# Reading an interface: a minibinder against a GIY-YIG domain-containing protein

Target, a GIY-YIG domain-containing protein from Eubacteriales (possibly a single domain of it): MSYNLLIKIIVKIRLGDKMNYVYILKCSDNTLYTGWTTSLEKRIKAHNSGKGAKYTRARLPVEIVYFEEFEDKKDAMKREYAIKQLSRQEKLKLIGSFIEDDAV

Starting minibinder, 89 residues: SDPLSDAIDDLIRFLRKVRRKQRKARNFRPFLRELRRLLRRHVRRLERAGFPFQVIVDVIYVFRSIHRMLRRRDTRQLDSLLDFMEANQ

The two are predicted to dock like this:
Amino acid sequence: MSYNLLIKIIVKIRLGDKMNYVYILKCSDNTLYTGWTTSLEKRIKAHNSGKGAKYTRARLPVEIVYFEEFEDKKDAMKREYAIKQLSRQEKLKLIGSFIEDDAV
Amino acid sequence: SDPLSDAIDDLIRFLRKVRRKQRKARNFRPFLRELRRLLRRHVRRLERAGFPFQVIVDVIYVFRSIHRMLRRRDTRQLDSLLDFMEANQ
């Protein structure tokens, strides 16, 4: 119903989208996975269908909990590396600020 | 109506306002501020209603994508998206 329309809107946006995304997934064991993609929607589907990374294939289902967007691929790759170096608590801070900033 | 439907309806109303006013607007900053305020309000409503985190992130994705289209003043993409949303209601 309403979520089906939301998904259609996302697909429409994706077809015209040229952005780069750095994202965090929460895995089924509550661990966090950081990745980079040009399409969030397609990448999350790939992870959950078992066609993603080895780490996530063992820990399905996964849920996206954070993303940042970049026009330049090099900036996205730099940010992905930086996020991968963060502790779990630092990643949880990013995830928390993602919702709180948008809610406030 | 449900909070997700309300967010989509508000977004459609917002995009209709942009289409009406975009020709005479000196700049798009008021649109950007209004969209950010709408996002904050609807994320809060969705969270309070207990929507899954994935749904909230999907809403954030849509709003931030539209924010980017506004920043770029990409009126063709904004109008195309509005036409799509109205056709698929």

The target site combines an N-terminal helix (Y3, L6, I9, I10, I13), a strand (I64, V65, F67) and a C-terminal helix (F98, I99), bordered by acidic D17, E63, E69, E71 and D102. Binder helix 3 lies across it, flanked by helices 1, 2 and 4.

All structures and binding changes here are computed, not measured. Each variant is built on the best binder so far, called the parent sequence, and compared with it.

## 1. Positions 43 and 64

What follows from V to R at position 43 and R to Y at position 64?

A large predicted loss. On helix 3, tyrosine keeps the arginine's contacts with target F67 and F98 but cannot form its salt bridge to D102. Nearby packing also thins, and a new bridge from binder R43 to target E63 apparently cannot compensate.

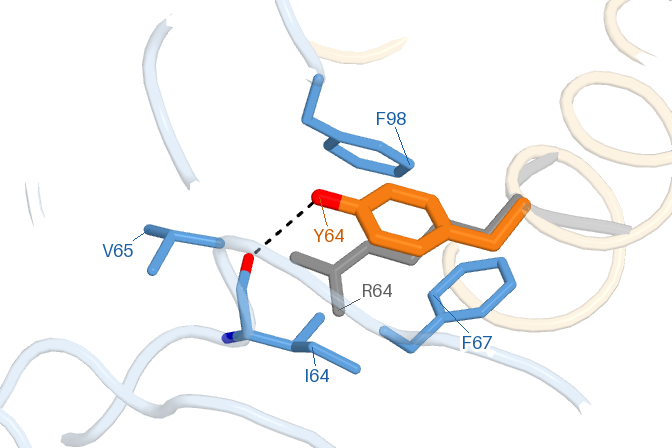
R to Y at position 64 (old binder overlaid on the new pose), with the old side chain gray, the new orange, and target residues including F67 and F98 blue. These views use one predicted model apiece and draw its polar contacts as dashes; the discussion ignores those that don't recur across predictions.

## 2. Positions 39 and 61

How does L to K at position 39 fare with Y to F at position 61?

The pair comes out ahead in the prediction and enters the parent sequence. Midway along helix 3, phenylalanine gives up a hydrogen bond to target D17 but stays among I10, I13, Y21, L40 and F67, a largely nonpolar pocket that may not need a hydroxyl. Binder K39 touches target D102 more lightly than leucine does. Neither replacement is tested alone.

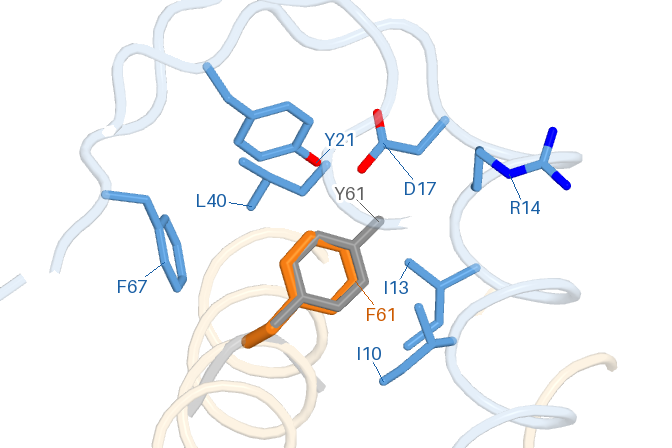
Y to F at position 61, among target I10, I13, D17, Y21, L40 and F67.

## 3. Positions 53, 61, 68 and 72

What if helix 3 takes F to A at position 53, F to W at 61, R to I at 68 and R to V at 72?

Binding is predicted to diminish sharply. The binder shifts, losing the arginines' salt bridges to target D17, E69 and E71 and position 53's hold on target V65 and I99. Tryptophan, perhaps too bulky, misses target Y21, L40 and F67.

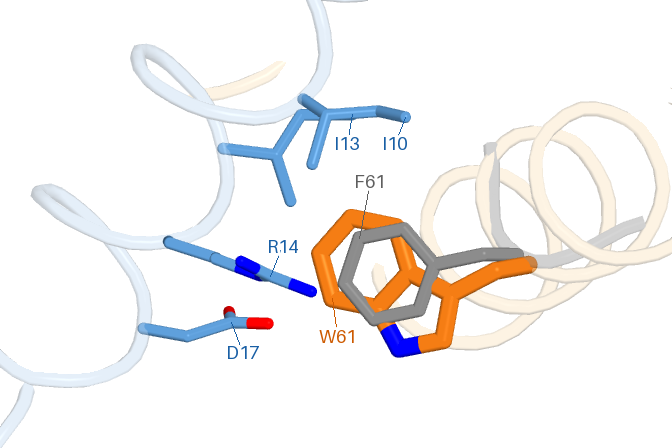
F to W at position 61, old binder overlaid, near target I10, I13 and R14.

## 4. Positions 53 and 54

What comes of F to I at position 53 and Q to Y at position 54?

A predicted gain, and both are carried forward. Near the start of helix 3, isoleucine retains target V65 while releasing I99. Tyrosine trades a backbone hydrogen bond with target E63 for packing against Y3 and E63, so its broad ring may cover this edge better.

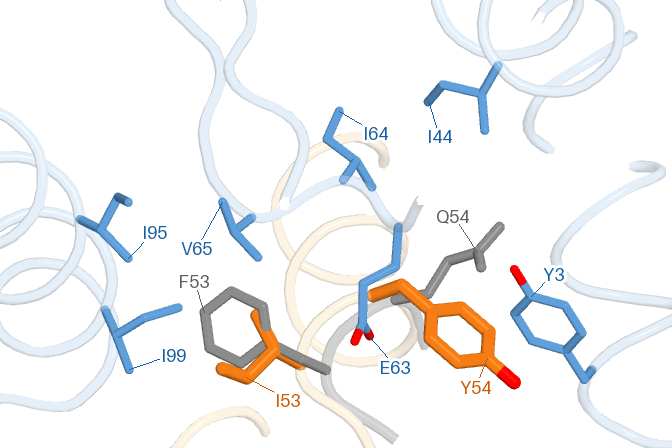
F to I at position 53 and Q to Y at 54, beside target Y3, E63 and V65.

## 5. Positions 39 and 68

How do K to N at position 39 and R to L at position 68 affect binding?

They are predicted to be very harmful. Salt bridges vanish between position 39 and target D102, and between position 68 and target D17 and E69. The binder shifts, suggesting that these charges help position it.

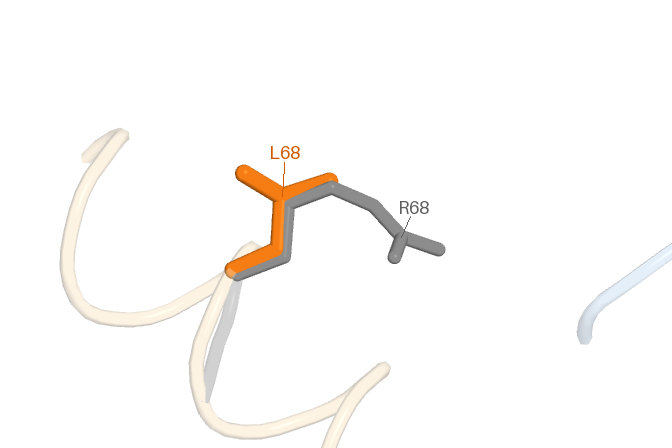
R to L at position 68, old binder overlaid, with no target residue near enough to draw.

## 6. Positions 54 and 84

What about Y to N at position 54 with F to M at position 84?

Predicted binding is about level, and the parent sequence stays. Asparagine keeps target E63 but loses Y3. On helix 4, methionine meets target K8, I9 and K12 as phenylalanine does, so a flexible nonpolar chain seems adequate.

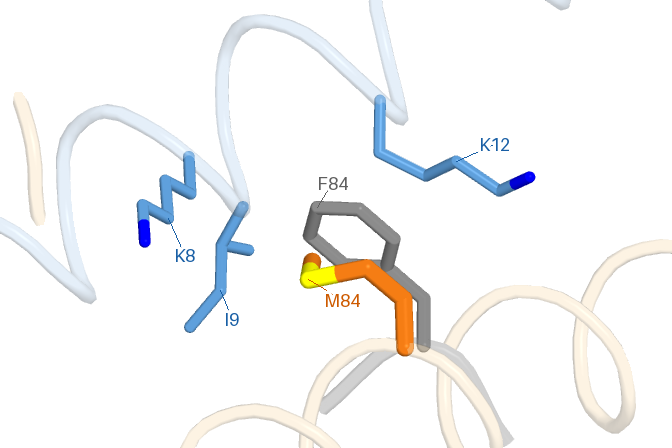
F to M at position 84, against target K8, I9 and K12.

## 7. Positions 39, 57, 61 and 81

Where do K to M at position 39, V to A at 57, F to H at 61 and L to A at 81 lead?

To a large predicted loss. The complex is too uncertain for new contacts to be read. In the parent sequence, positions 57, 61 and 81 cover nonpolar target residues, including F67 and I13, so smaller or more polar side chains plausibly weaken that core.

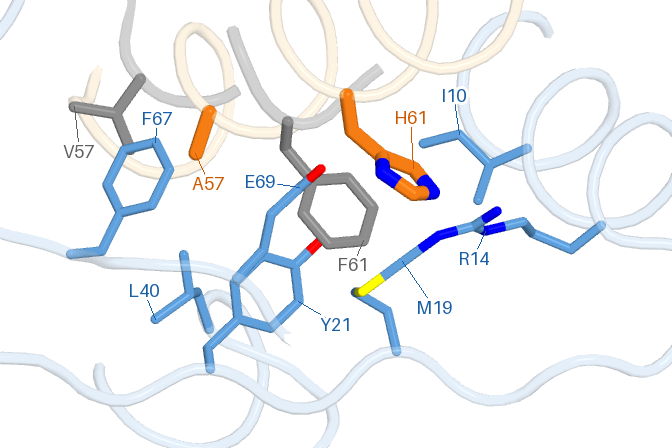
F to H at position 61 and V to A at 57, with target I10, Y21, L40 and F67.

## 8. Positions 57 and 88

What is the effect of V to I at position 57 and N to D at position 88?

This variant comes out behind in the prediction. Isoleucine keeps valine's target partners, I64, V65, F67 and F98, while aspartate on helix 4 gains a salt bridge to target K8. The contacts do not explain the loss.

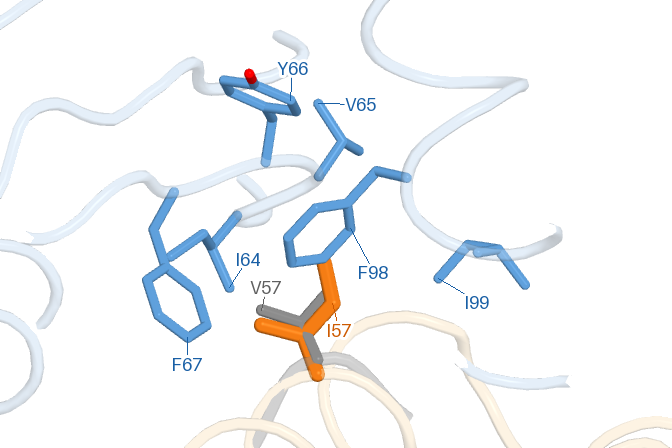
V to I at position 57, amid target I64, V65, F67 and F98.

## 9. Positions 54, 56, 57 and 72

How does helix 3 respond to Y to K at position 54, I to L at 56, V to F at 57 and R to N at 72?

Predicted binding falls steeply. Lysine only grazes target Y3, and asparagine gives up the salt bridge to target E71. Phenylalanine newly reaches target L40 but leaves V65, and may crowd a space that suits valine.

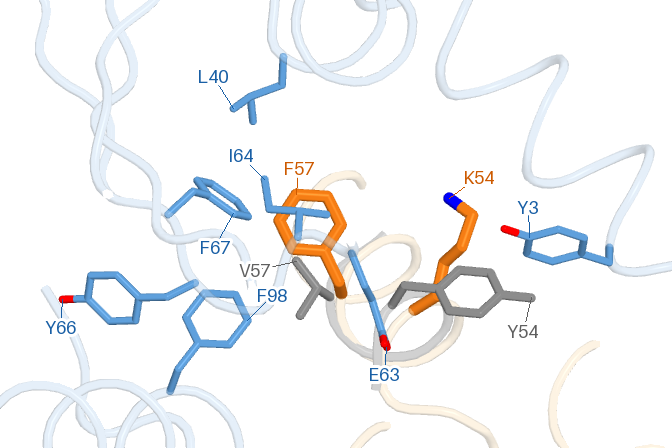
V to F at position 57 and Y to K at 54, with target Y3, L40, I64 and F67.

## 10. Positions 61 and 69

What happens with F to I at position 61 and M to K at position 69?

The variant falls far behind in the prediction. Isoleucine holds target L40 and F67 but loses I10, I13 and Y21, probably underfilling the pocket. Lysine exchanges nonpolar contact with target I13 for a salt bridge to D17.

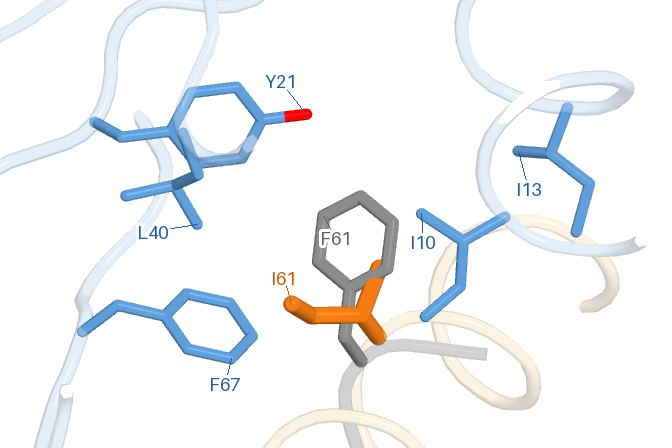
F to I at position 61, with target I10, I13, Y21, L40 and F67.

## 11. Positions 5, 40, 43 and 81

What do S to L at position 5, R to A at 40, V to L at 43 and L to W at 81 bring?

They are predicted to be harmless, but are not kept. On helix 1, position 5 remains marginal. The helix 2 replacements add contact with target D102 to V104, and tryptophan adds target K12 to I13. These flanking positions appear tolerant.

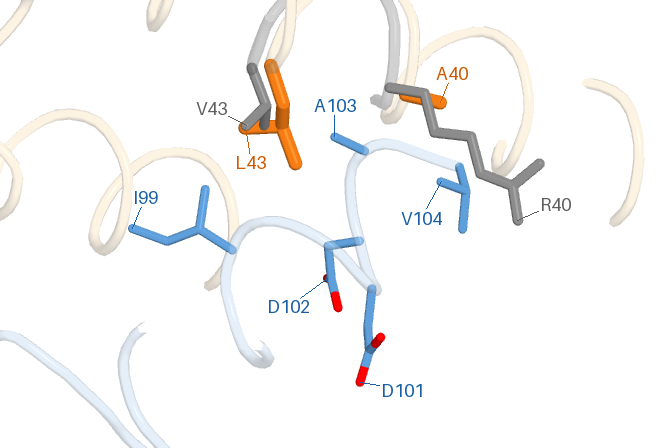
R to A at position 40 and V to L at 43, near target D102, A103 and V104.

## 12. Positions 54 and 64

How does Y to L at position 54 do alongside R to K at position 64?

The pair is predicted to diminish binding. Leucine stays on target E63 but leaves Y3. Lysine, though still positive, keeps only target F67, losing F98 and the D102 salt bridge. Arginine's longer reach and flat tip may matter here.

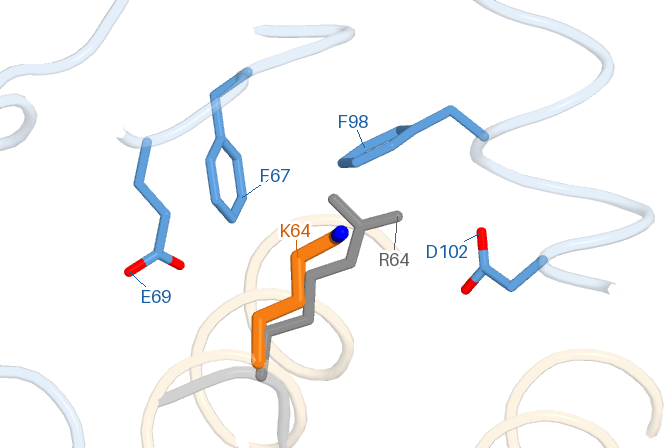
R to K at position 64, with target F67, F98 and D102.

## 13. Positions 43 and 68

What results from V to H at position 43 and R to W at position 68?

A heavy predicted loss. Histidine settles against target I99. Tryptophan touches target M19, E69 and E71 and hydrogen-bonds to E69, but arginine's salt bridges are gone. This acidic patch seems to prefer charge to bulk.

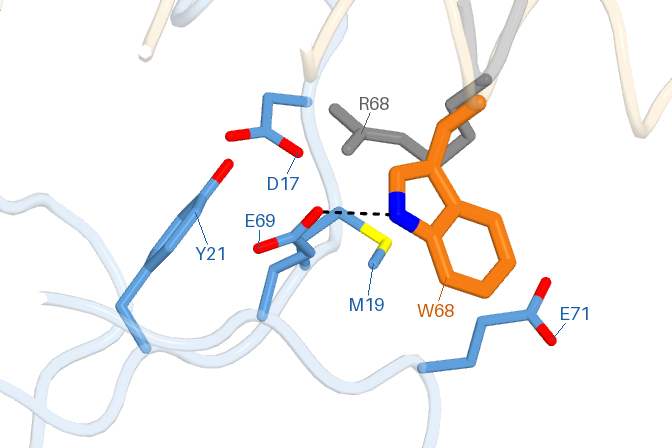
R to W at position 68, near target D17, M19, E69 and E71.

## 14. Positions 43 and 53

How do V to G at position 43 and I to K at position 53 compare?

The prediction is essentially unchanged, so the parent sequence stands. Glycine, like valine, merely brushes target I99. Lysine keeps target V65 and adds E63, its hydrocarbon stem perhaps standing in for isoleucine.

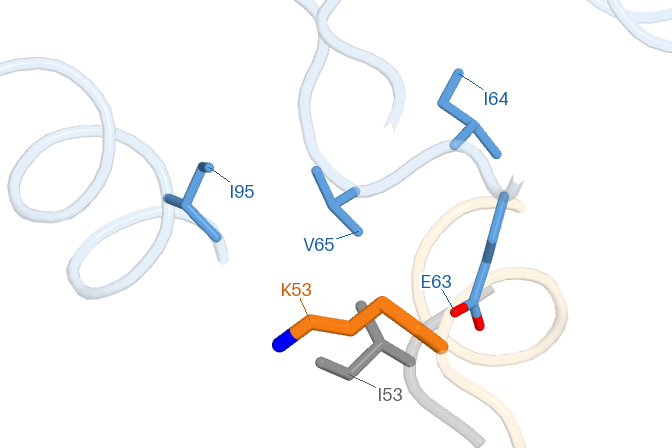
I to K at position 53, beside target E63 and V65.

## 15. Positions 68 and 81

What about R to H at position 68 and L to Y at position 81?

Together they are predicted to be strongly harmful. Histidine, shorter and mostly neutral, forms no bridge to target D17 or E69, and binder R72 loses its bridge to target E71. Tyrosine contacts target K12 and I13, like the tolerated tryptophan in variant 11, making position 68 the likelier cause.

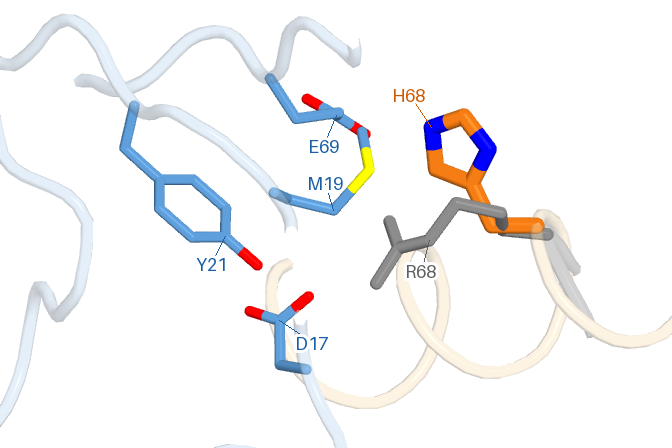
R to H at position 68, with target D17, M19 and E69.

## 16. Positions 47, 58, 59 and 69

What follows from E to L at position 47, D to L at 58, V to A at 59 and M to F at 69?

The set is predicted to boost binding and joins the parent sequence. Binder L58 loses aspartate's hydrogen bond to target Y3 but lies against Y3, L6, I10 and now I64, plausibly avoiding the cost of burying a charge. Binder L47 engages target I99, binder F69 covers target I13 and D17, and alanine withdraws from target L6. No single replacement can claim the credit.

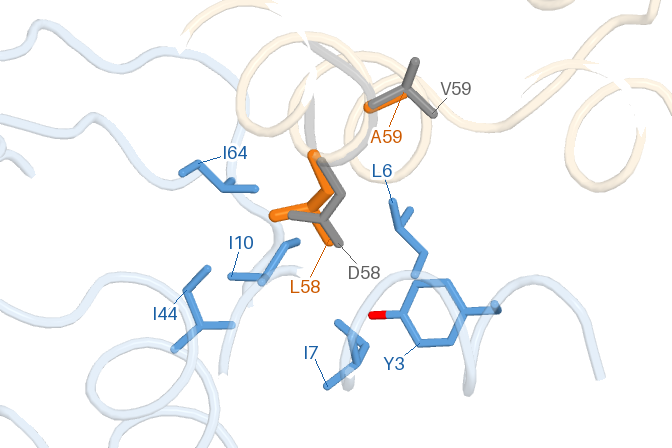
D to L at position 58 and V to A at 59, with target Y3, L6, I10 and I64.

## 17. Positions 69 and 84

How do F to E at position 69 and F to Y at position 84 fare?

They come out far behind in the prediction. Glutamate loses target I13 and D17, possibly repelled by the latter's negative charge. Tyrosine keeps target K8 and K12 but loses nonpolar I9.

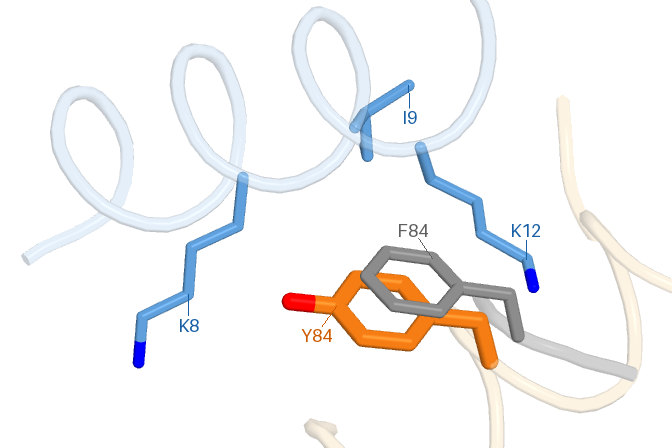
F to Y at position 84, with target K8, I9 and K12.

## 18. Positions 80 and 84

What if helix 4 takes S to Y at position 80 and F to Y at position 84?

The result is a predicted loss. Serine's hydrogen bond to target K12 disappears, and binder Y84 again misses target I9. Either change could be responsible.

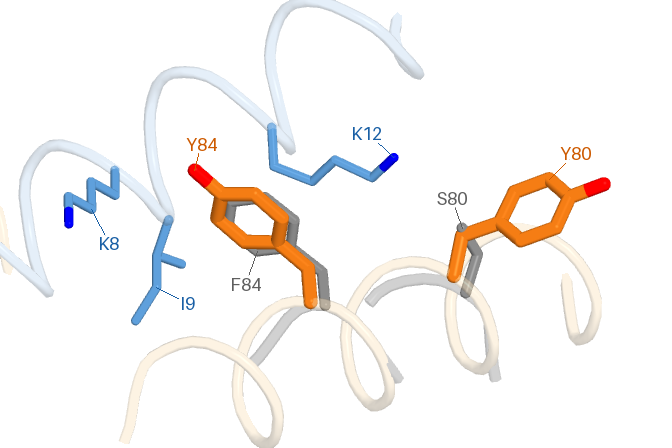
F to Y at position 84 and S to Y at 80, near target K8, I9 and K12.

## 19. Positions 55, 77, 84 and 85

What comes of V to L at position 55, Q to S at 77, F to Y at 84 and M to R at 85?

Binding is predicted to drop greatly. Leucine preserves contact with target Y3, but serine lacks glutamine's hydrogen bond to the target G16 backbone. Positions 84 and 85 both release target I9, probably loosening helix 4's hold.

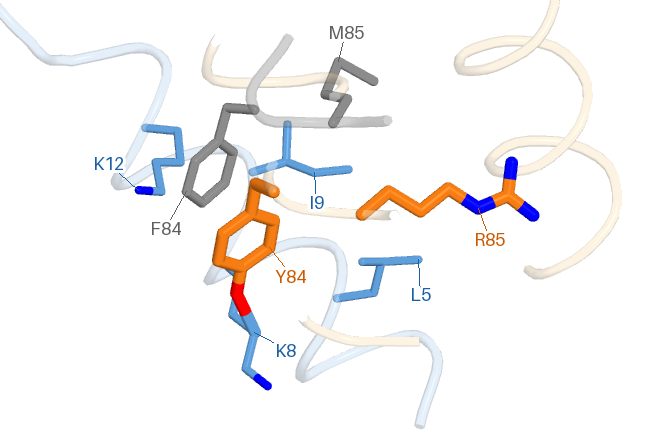
F to Y at position 84 and M to R at 85, with target L5, K8, I9 and K12.

## What this target wants

The best design is variant 16, which also carries the replacements from variants 2 and 4 and comes out far ahead of the start in the prediction.

Final sequence: SDPLSDAIDDLIRFLRKVRRKQRKARNFRPFLRELRRLKRRHVRRLLRAGFPIYVIVLAIFVFRSIHRFLRRRDTRQLDSLLDFMEANQ

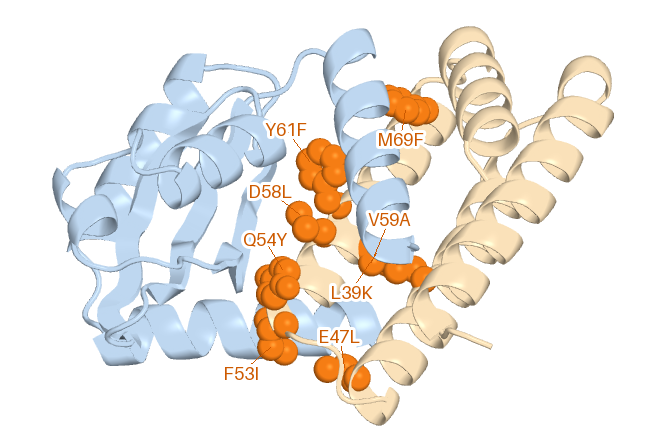
The final complex, target pale blue and binder pale orange, with side chains that differ from the start as orange spheres.

Because replacements come in groups, preferences at single positions are inferences. The predictions favor a nonpolar face on binder helix 3: compact V57 on the target strand, L58 against the N-terminal helix, F61 filling the central pocket, and F69 over target I13. Around it, they favor arginines at 64, 68 and 72, paired with target D102, D17, E69 and E71, supported by lysine at 39. On helix 4, they favor nonpolar side chains at 84 and 85 over target I9, and hydrogen-bonding residues at 77 and 80.

Binder positions 5, 40, 43, 53 and 54 allow some variety. The predictions argue against replacing those three arginines, even with lysine at 64, resizing positions 57 or 61, putting a charge at 69 or 85, or using tyrosine at 84.